Sequence edits to a helical minibinder against a DUF3347 domain-containing protein

The starting design was a 66-residue, three-helix minibinder set against a DUF3347 domain-containing protein from Myxococcia. Its third helix lay across a methionine-rich target helix and the neighboring strands, with the first two helices on either side. All structures and binding effects described here were computed, and none was tested in the laboratory.

Target sequence: MKPILESYLRIANSLATDSLDGVRQKAGAIAKQAAALDSGSVSGEHAAHYKNVPTNLKKAAQALSKANTLDDAREAFKKLSMPMAMWVTMSKPKDMDVLYCAMAKASWVQKHGNVRNPYYGPKMLDCGEVVGGENHAAHKH

Starting sequence: DDEEVDRLFSRLEEIVDEIIESGDKKLQKEFAEILFDKMENEEDVAKANTYLVFYRILDQYIKENQ

Predicted starting complex, target first:
Amino acid sequence: MKPILESYLRIANSLATDSLDGVRQKAGAIAKQAAALDSGSVSGEHAAHYKNVPTNLKKAAQALSKANTLDDAREAFKKLSMPMAMWVTMSKPKDMDVLYCAMAKASWVQKHGNVRNPYYGPKMLDCGEVVGGENHAAHKH
Amino acid sequence: DDEEVDRLFSRLEEIVDEIIESGDKKLQKEFAEILFDKMENEEDVAKANTYLVFYRILDQYIKENQ
């Protein structure tokens, strides 16, 4: 999962800057790496719920690898972000947040820090809230 | 269907708040399972994301309070 996360974060950063640079190539890498995963790469509480993560990553990454426009890439990235967010929810890698943008009605994963919205890029780069985080959950109510 | 997604978001927010305030740990775990199942079976990406959001919120609460 770590090589998949690394490629995912690079794609997210490209989209956050209105760029397709490297997006299709890194999506192709994710699809290949996801196809090589077993269920053993997903562990922790509710591991049975995450059995579909490799399949869902592969399908969404294949679609993203074929995207020719920012709009198409961003739509495919919404679908790729769902299994990534589930993996982060279960495995809790250090310094990763799951964010949600109400305007995009979509989530994504990024490193903890300034919000970098991959769906709007510079137009609304800071559109997003951390969801399910340790400190943010305590302040949400 | 943005209005439909917004209504779902508001309804789930209310339900999850009530379930948390109830203190019923069994109900909290059962509803987290319902949210997960709905997320997995939802074809509309925006609705699936709404279920994901509240699954993460409730799952985090359960783990912090067990």

Each candidate was made from the best design so far, called the template, and compared with it. Residues belong to the binder unless assigned to the target.

The first candidate carried F9->W/A46->W/K63->Q. F9 had rested on target Y100, A46 on target K105, and K63 near the like charge of target K92. With these edits, the binder was predicted to underperform the template. W9 kept its partner, but W46 only grazed the target, the binder shifted, and E33 lost its hydrogen bond to target H49. The added bulk may have unseated it.

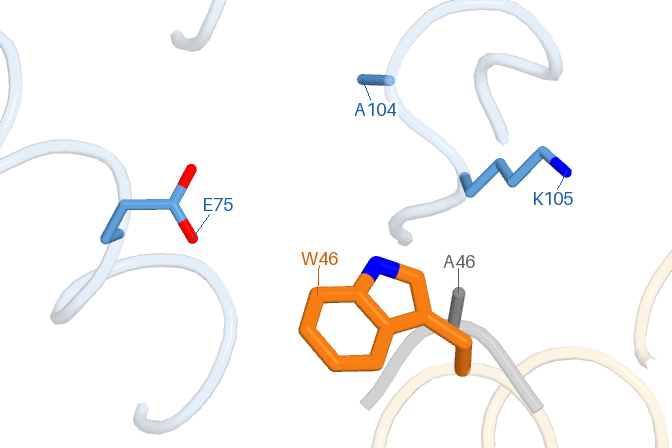
A46->W with target E75, A104 and K105; in close-ups, old side chains are gray, new ones orange and target residues blue. Throughout, dashed lines are the polar contacts of just the one model drawn; the discussion ignores those that don't recur across predictions.

D2->K reversed a charge in helix 1, beside target K105. It likely left complex formation unaffected. K2 still lay against the lysine, suggesting that charge mattered little here.

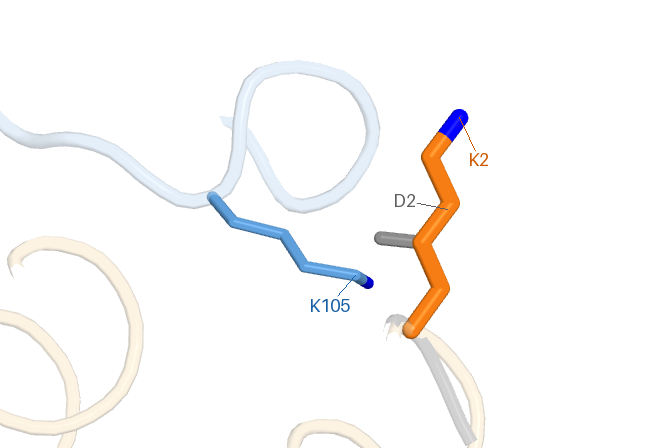
D2->K with target K105.

F9->Y/E33->L/K63->E changed the residues facing target Y100, H49 and K92, respectively. Predicted binding held steady. Y9 kept its contact and E63 formed a salt bridge with target K92, while L33 lost touch and E40 took over the hydrogen bond to target H49. Gains and losses may have cancelled.

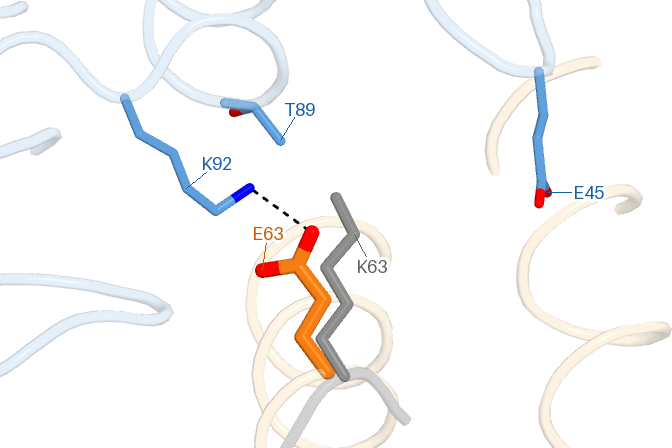
K63->E with target E45, T89 and K92.

A46->Q/A48->R/I57->T altered helix 3, where the alanines met target K105 and M82 and I57 brushed target G132. This candidate was modelled as binding less tightly than the template. Q46 and R48 kept those partners, but T57 had none, and contacts from E33, F36 and V45 to target H49, M86 and K79 disappeared. The longer side chains may have disturbed the fit.

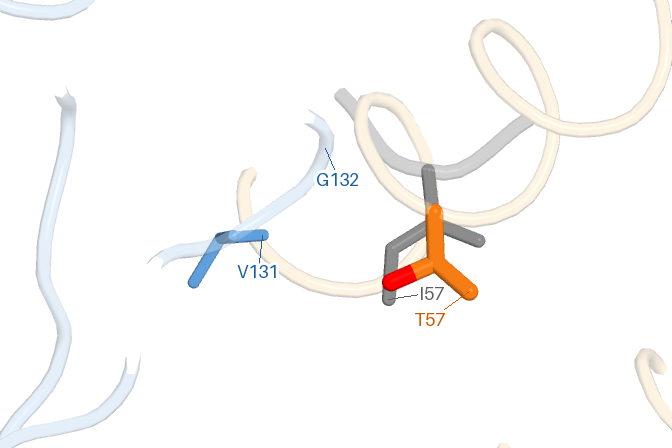
I57->T with target V131 and G132.

F36->T removed a helix 2 ring that lay against target H49 and M86. The candidate probably bound about equally well. T36 retained the histidine contact, although target M86 lost touch with positions 36, 52 and 55. The contacts did not explain this tolerance.

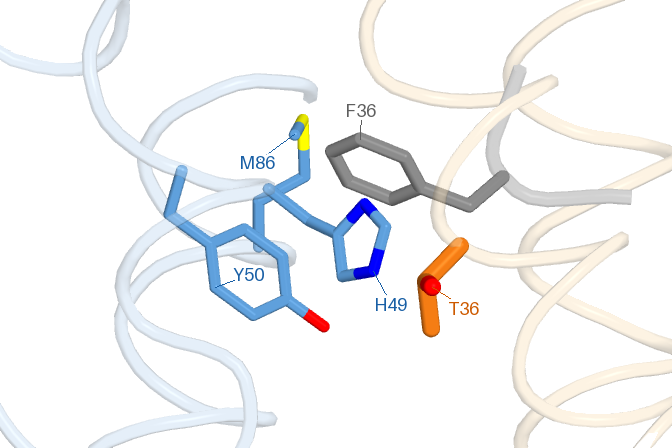
F36->T with target H49, Y50 and M86.

D2->W put a large ring in place of the aspartate beside target K105. With it, the binder appeared in the prediction to match the template. W2 met the same lysine, again suggesting a permissive position at the edge of the site.

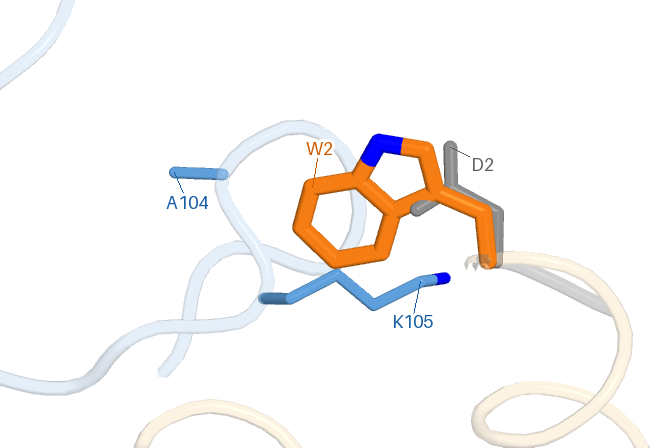
D2->W with target A104 and K105.

N49->W/L52->M changed the middle of helix 3. N49 had hydrogen-bonded to the side chain and backbone of target S107, and L52 had touched target M82, A85 and M86. The pair likely disfavored complex formation. M52 kept those contacts, while W49 touched more of the target helix and bonded to the backbone of target K78. Losing the bonds to target S107 plausibly outweighed these additions.

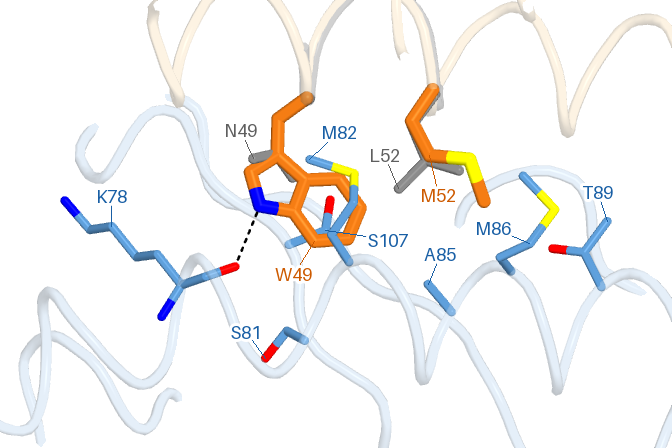
N49->W/L52->M with target K78, S81, M82, A85, M86, T89 and S107.

F36->L/M39->Y replaced helix 2 residues that both touched target M86, with F36 also meeting target H49 and M39 target M82. Predicted binding improved, and this candidate became the template. L36 additionally reached target M90, while Y39 kept the methionine contacts and hydrogen-bonded to the backbone of target M82. Tyrosine may suit this patch by combining a nonpolar ring with a hydroxyl, although neither edit was tried alone.

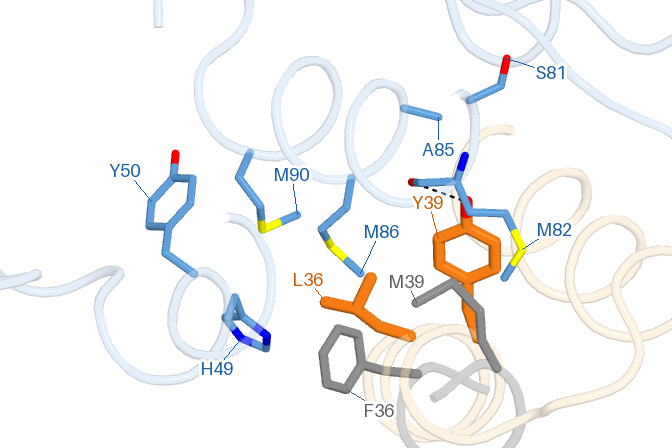
F36->L/M39->Y with target H49, Y50, S81, M82, A85, M86 and M90.

A46->S/Q60->S placed serines where A46 met target K105 and Q60 lay along target G132 and G133, bonding to the latter's backbone. The candidate was computed to bind far less tightly than the template. S60 kept the hydrogen bond but covered less of the loop, and S46 only skimmed target K105. These modest changes did not account for so large a drop.

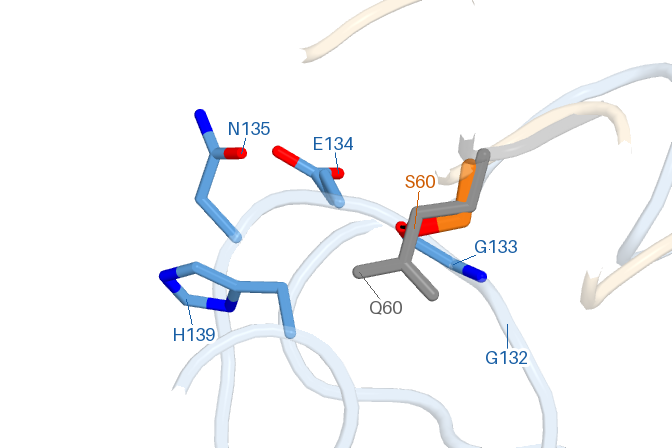
Q60->S with target G132, G133, E134, N135 and H139.

L52->K/V53->L/R56->E altered the face of helix 3. L52 had lightly touched target A85, T89, V98 and S107, V53 had rested on target Y100 and V131, and R56 had hydrogen-bonded to target T89 and the backbone of target V131. The candidate probably bound far worse. No reliable arrangement of the complex emerged, so new contacts could not be assigned. Lysine would put a charge in largely nonpolar surroundings, and glutamate cannot donate arginine's hydrogen bonds, so either could have contributed.

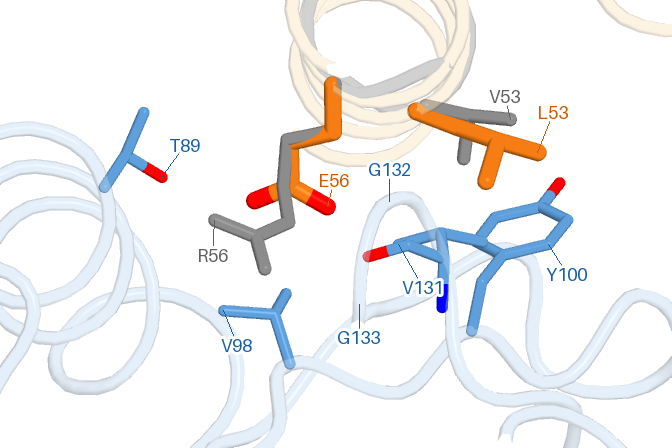
R56->E/V53->L laid onto the template's pose, with target T89, V98, Y100, V131, G132 and G133.

N49->S shortened a residue that touched target Y100 and A106 and, in this template, bonded only to the side chain of target S107. With serine in place, the binder was predicted to outbind the template, and the edit was kept. S49 bonded to both the side chain and backbone of target S107, and Y39 gained a bond to the backbone of target M86. The smaller polar residue probably let the binder seat more snugly.

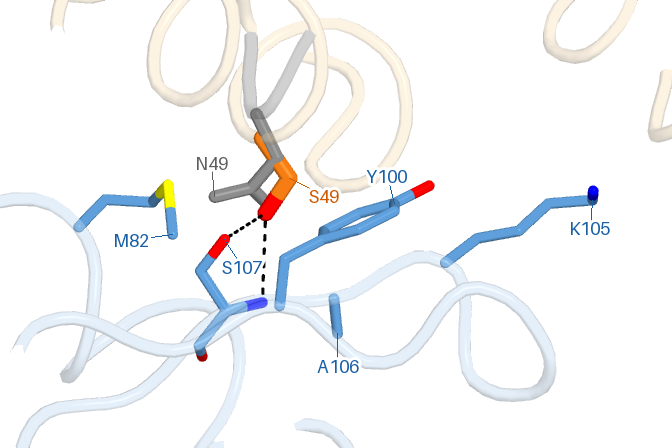
N49->S with target M82, Y100, K105, A106 and S107.

Q60->K replaced the glutamine that touched target G132, G133 and H136. It likely left complex formation unchanged. K60 stayed along both glycines without the backbone bond to target G133, suggesting that this bond was dispensable.

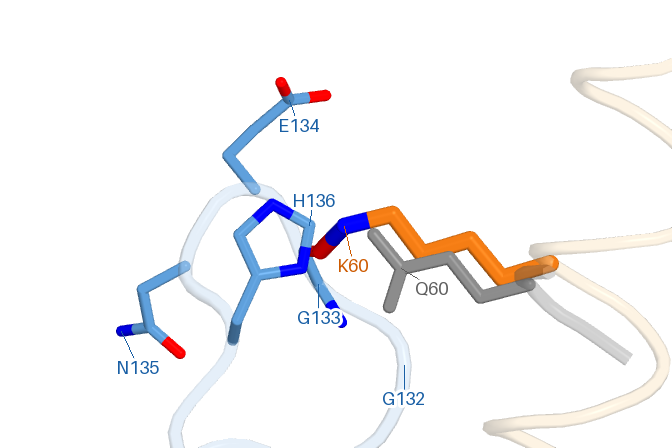
Q60->K with target G132, G133, E134, N135 and H136.

L36->F/E40->A/A46->G came next. L36 had touched target M86 and M90, E40 had met target M86 and bonded to target N52, and A46 had grazed target K105. Predicted binding improved, and all three edits entered the template. F36 lay against target H46, H49 and M86, A40 met target H49, and G46 remained marginal. D37 and Y55 gained hydrogen bonds to target H49 and H46, respectively, although E33 neared the like charge of target E45. Trimming side chains may have let the binder settle against the histidines, but no single edit could be credited.

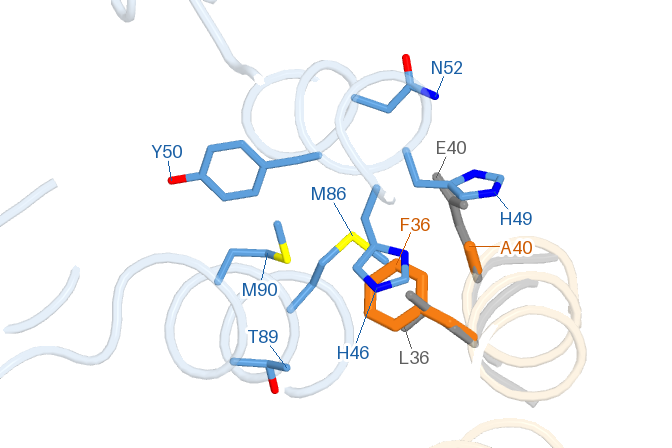
L36->F/E40->A with target H46, H49, Y50, N52, M86, T89 and M90.

D6->Y/Y39->L replaced an aspartate salt-bridged to target K105 and the tyrosine bonded to the backbone of target M82 and M86. The candidate was modelled as binding less tightly than the template. Y6 made no lasting contact, and L39 touched only target M86. Losing either polar anchor could explain the decline.

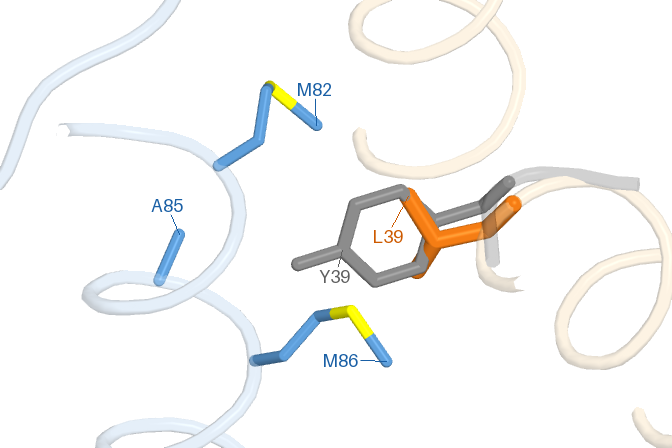
Y39->L with target M82, A85 and M86.

L52->Q changed a leucine in light contact with target M82, A85, T89, V98 and S107. The candidate probably bound far worse. Q52 hydrogen-bonded to target S107, while S49 lost its bonds to that residue and Y55 its bond to target H46. The amide apparently competed with S49, so even a lightly touching leucine could be important.

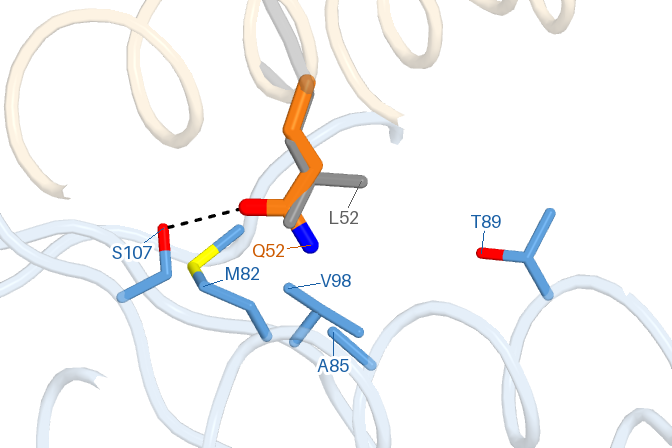
L52->Q with target M82, A85, T89, V98 and S107.

N41->G removed a helix 2 side chain that brushed target H49. With this edit, the binder was predicted to match the template. G41 made no lasting contact, and although Y55 lost its bond to target H46, E33 came to rest against that histidine. Position 41 seemed peripheral.

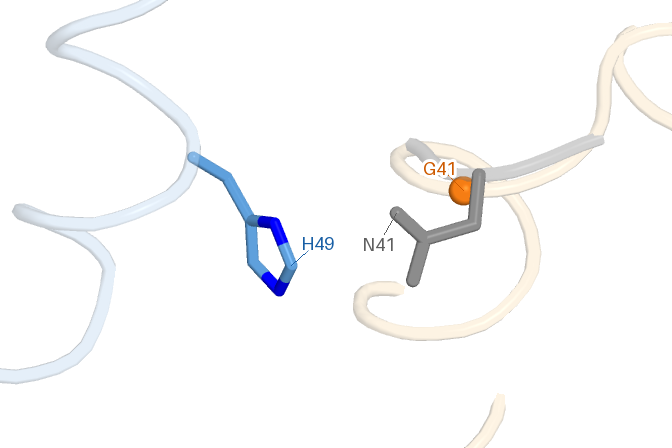
N41->G with target H49.

Y39->M/S49->D/E64->D changed the tyrosine bonded to target M82 and M86, the serine bonded to target S107, and a glutamate with no lasting contact. The edits likely disfavored complex formation strongly. M39 touched both methionines without hydrogen bonds, D49 kept the bonds to target S107 but left target Y100, and D64 stayed clear. Q60 also lost its bond to target G133. The missing hydroxyl at 39 and a partly buried charge at 49 were both plausible causes.

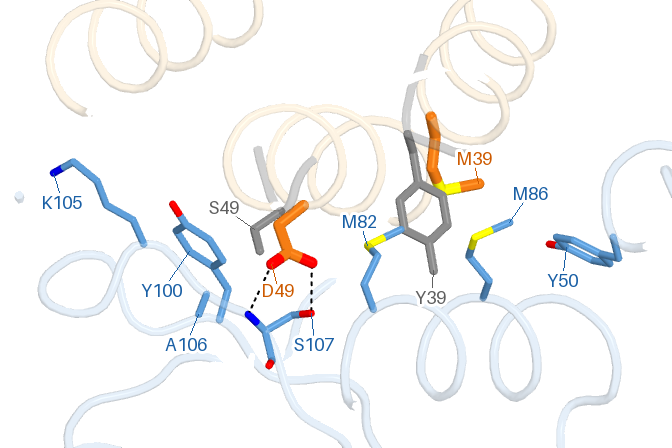
S49->D/Y39->M with target Y50, M82, M86, Y100, K105, A106 and S107.

The best design was the template formed by L36->F/E40->A/A46->G. It differed from the start by M39->Y/E40->A/A46->G/N49->S and was predicted to bind far better, with a confidently modelled interface.

Final sequence: DDEEVDRLFSRLEEIVDEIIESGDKKLQKEFAEILFDKYANEEDVGKASTYLVFYRILDQYIKENQ

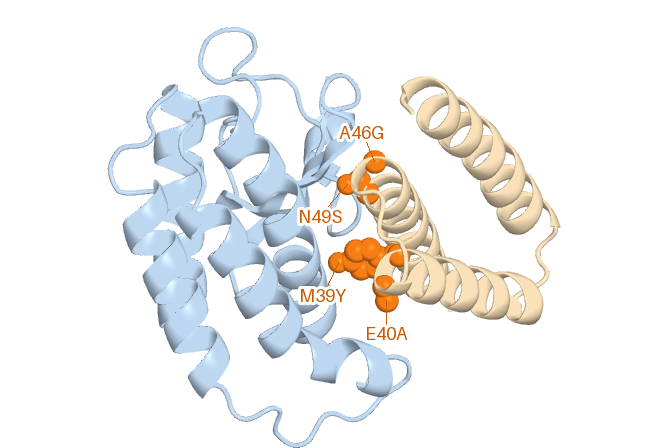
The final complex, with the target pale blue, the binder pale orange and side chains that differ from the start as orange spheres.

Overall, the predictions favored a small, neutral hydrogen-bonding residue at binder position 49 for target S107, with leucine alongside at 52. These preferences had support from single edits. Combined edits also pointed to tyrosine at 39, covering target M82 and M86 and bonding to their backbone, and to small residues at 40 and 46. The favored design retained D6 for target K105, F9 and V53 against target Y100, and R56 bonded to target T89 and V131, while F36, D37 and Y55 engaged target H46 and H49. Positions 2, 36 and 41 tolerated change, as did 60 when given lysine. The predictions argued against a polar residue at 52 and, less certainly, against bulk or charge at 49, anything larger than alanine at 46, and loss of the tyrosine at 39 or the arginine at 56.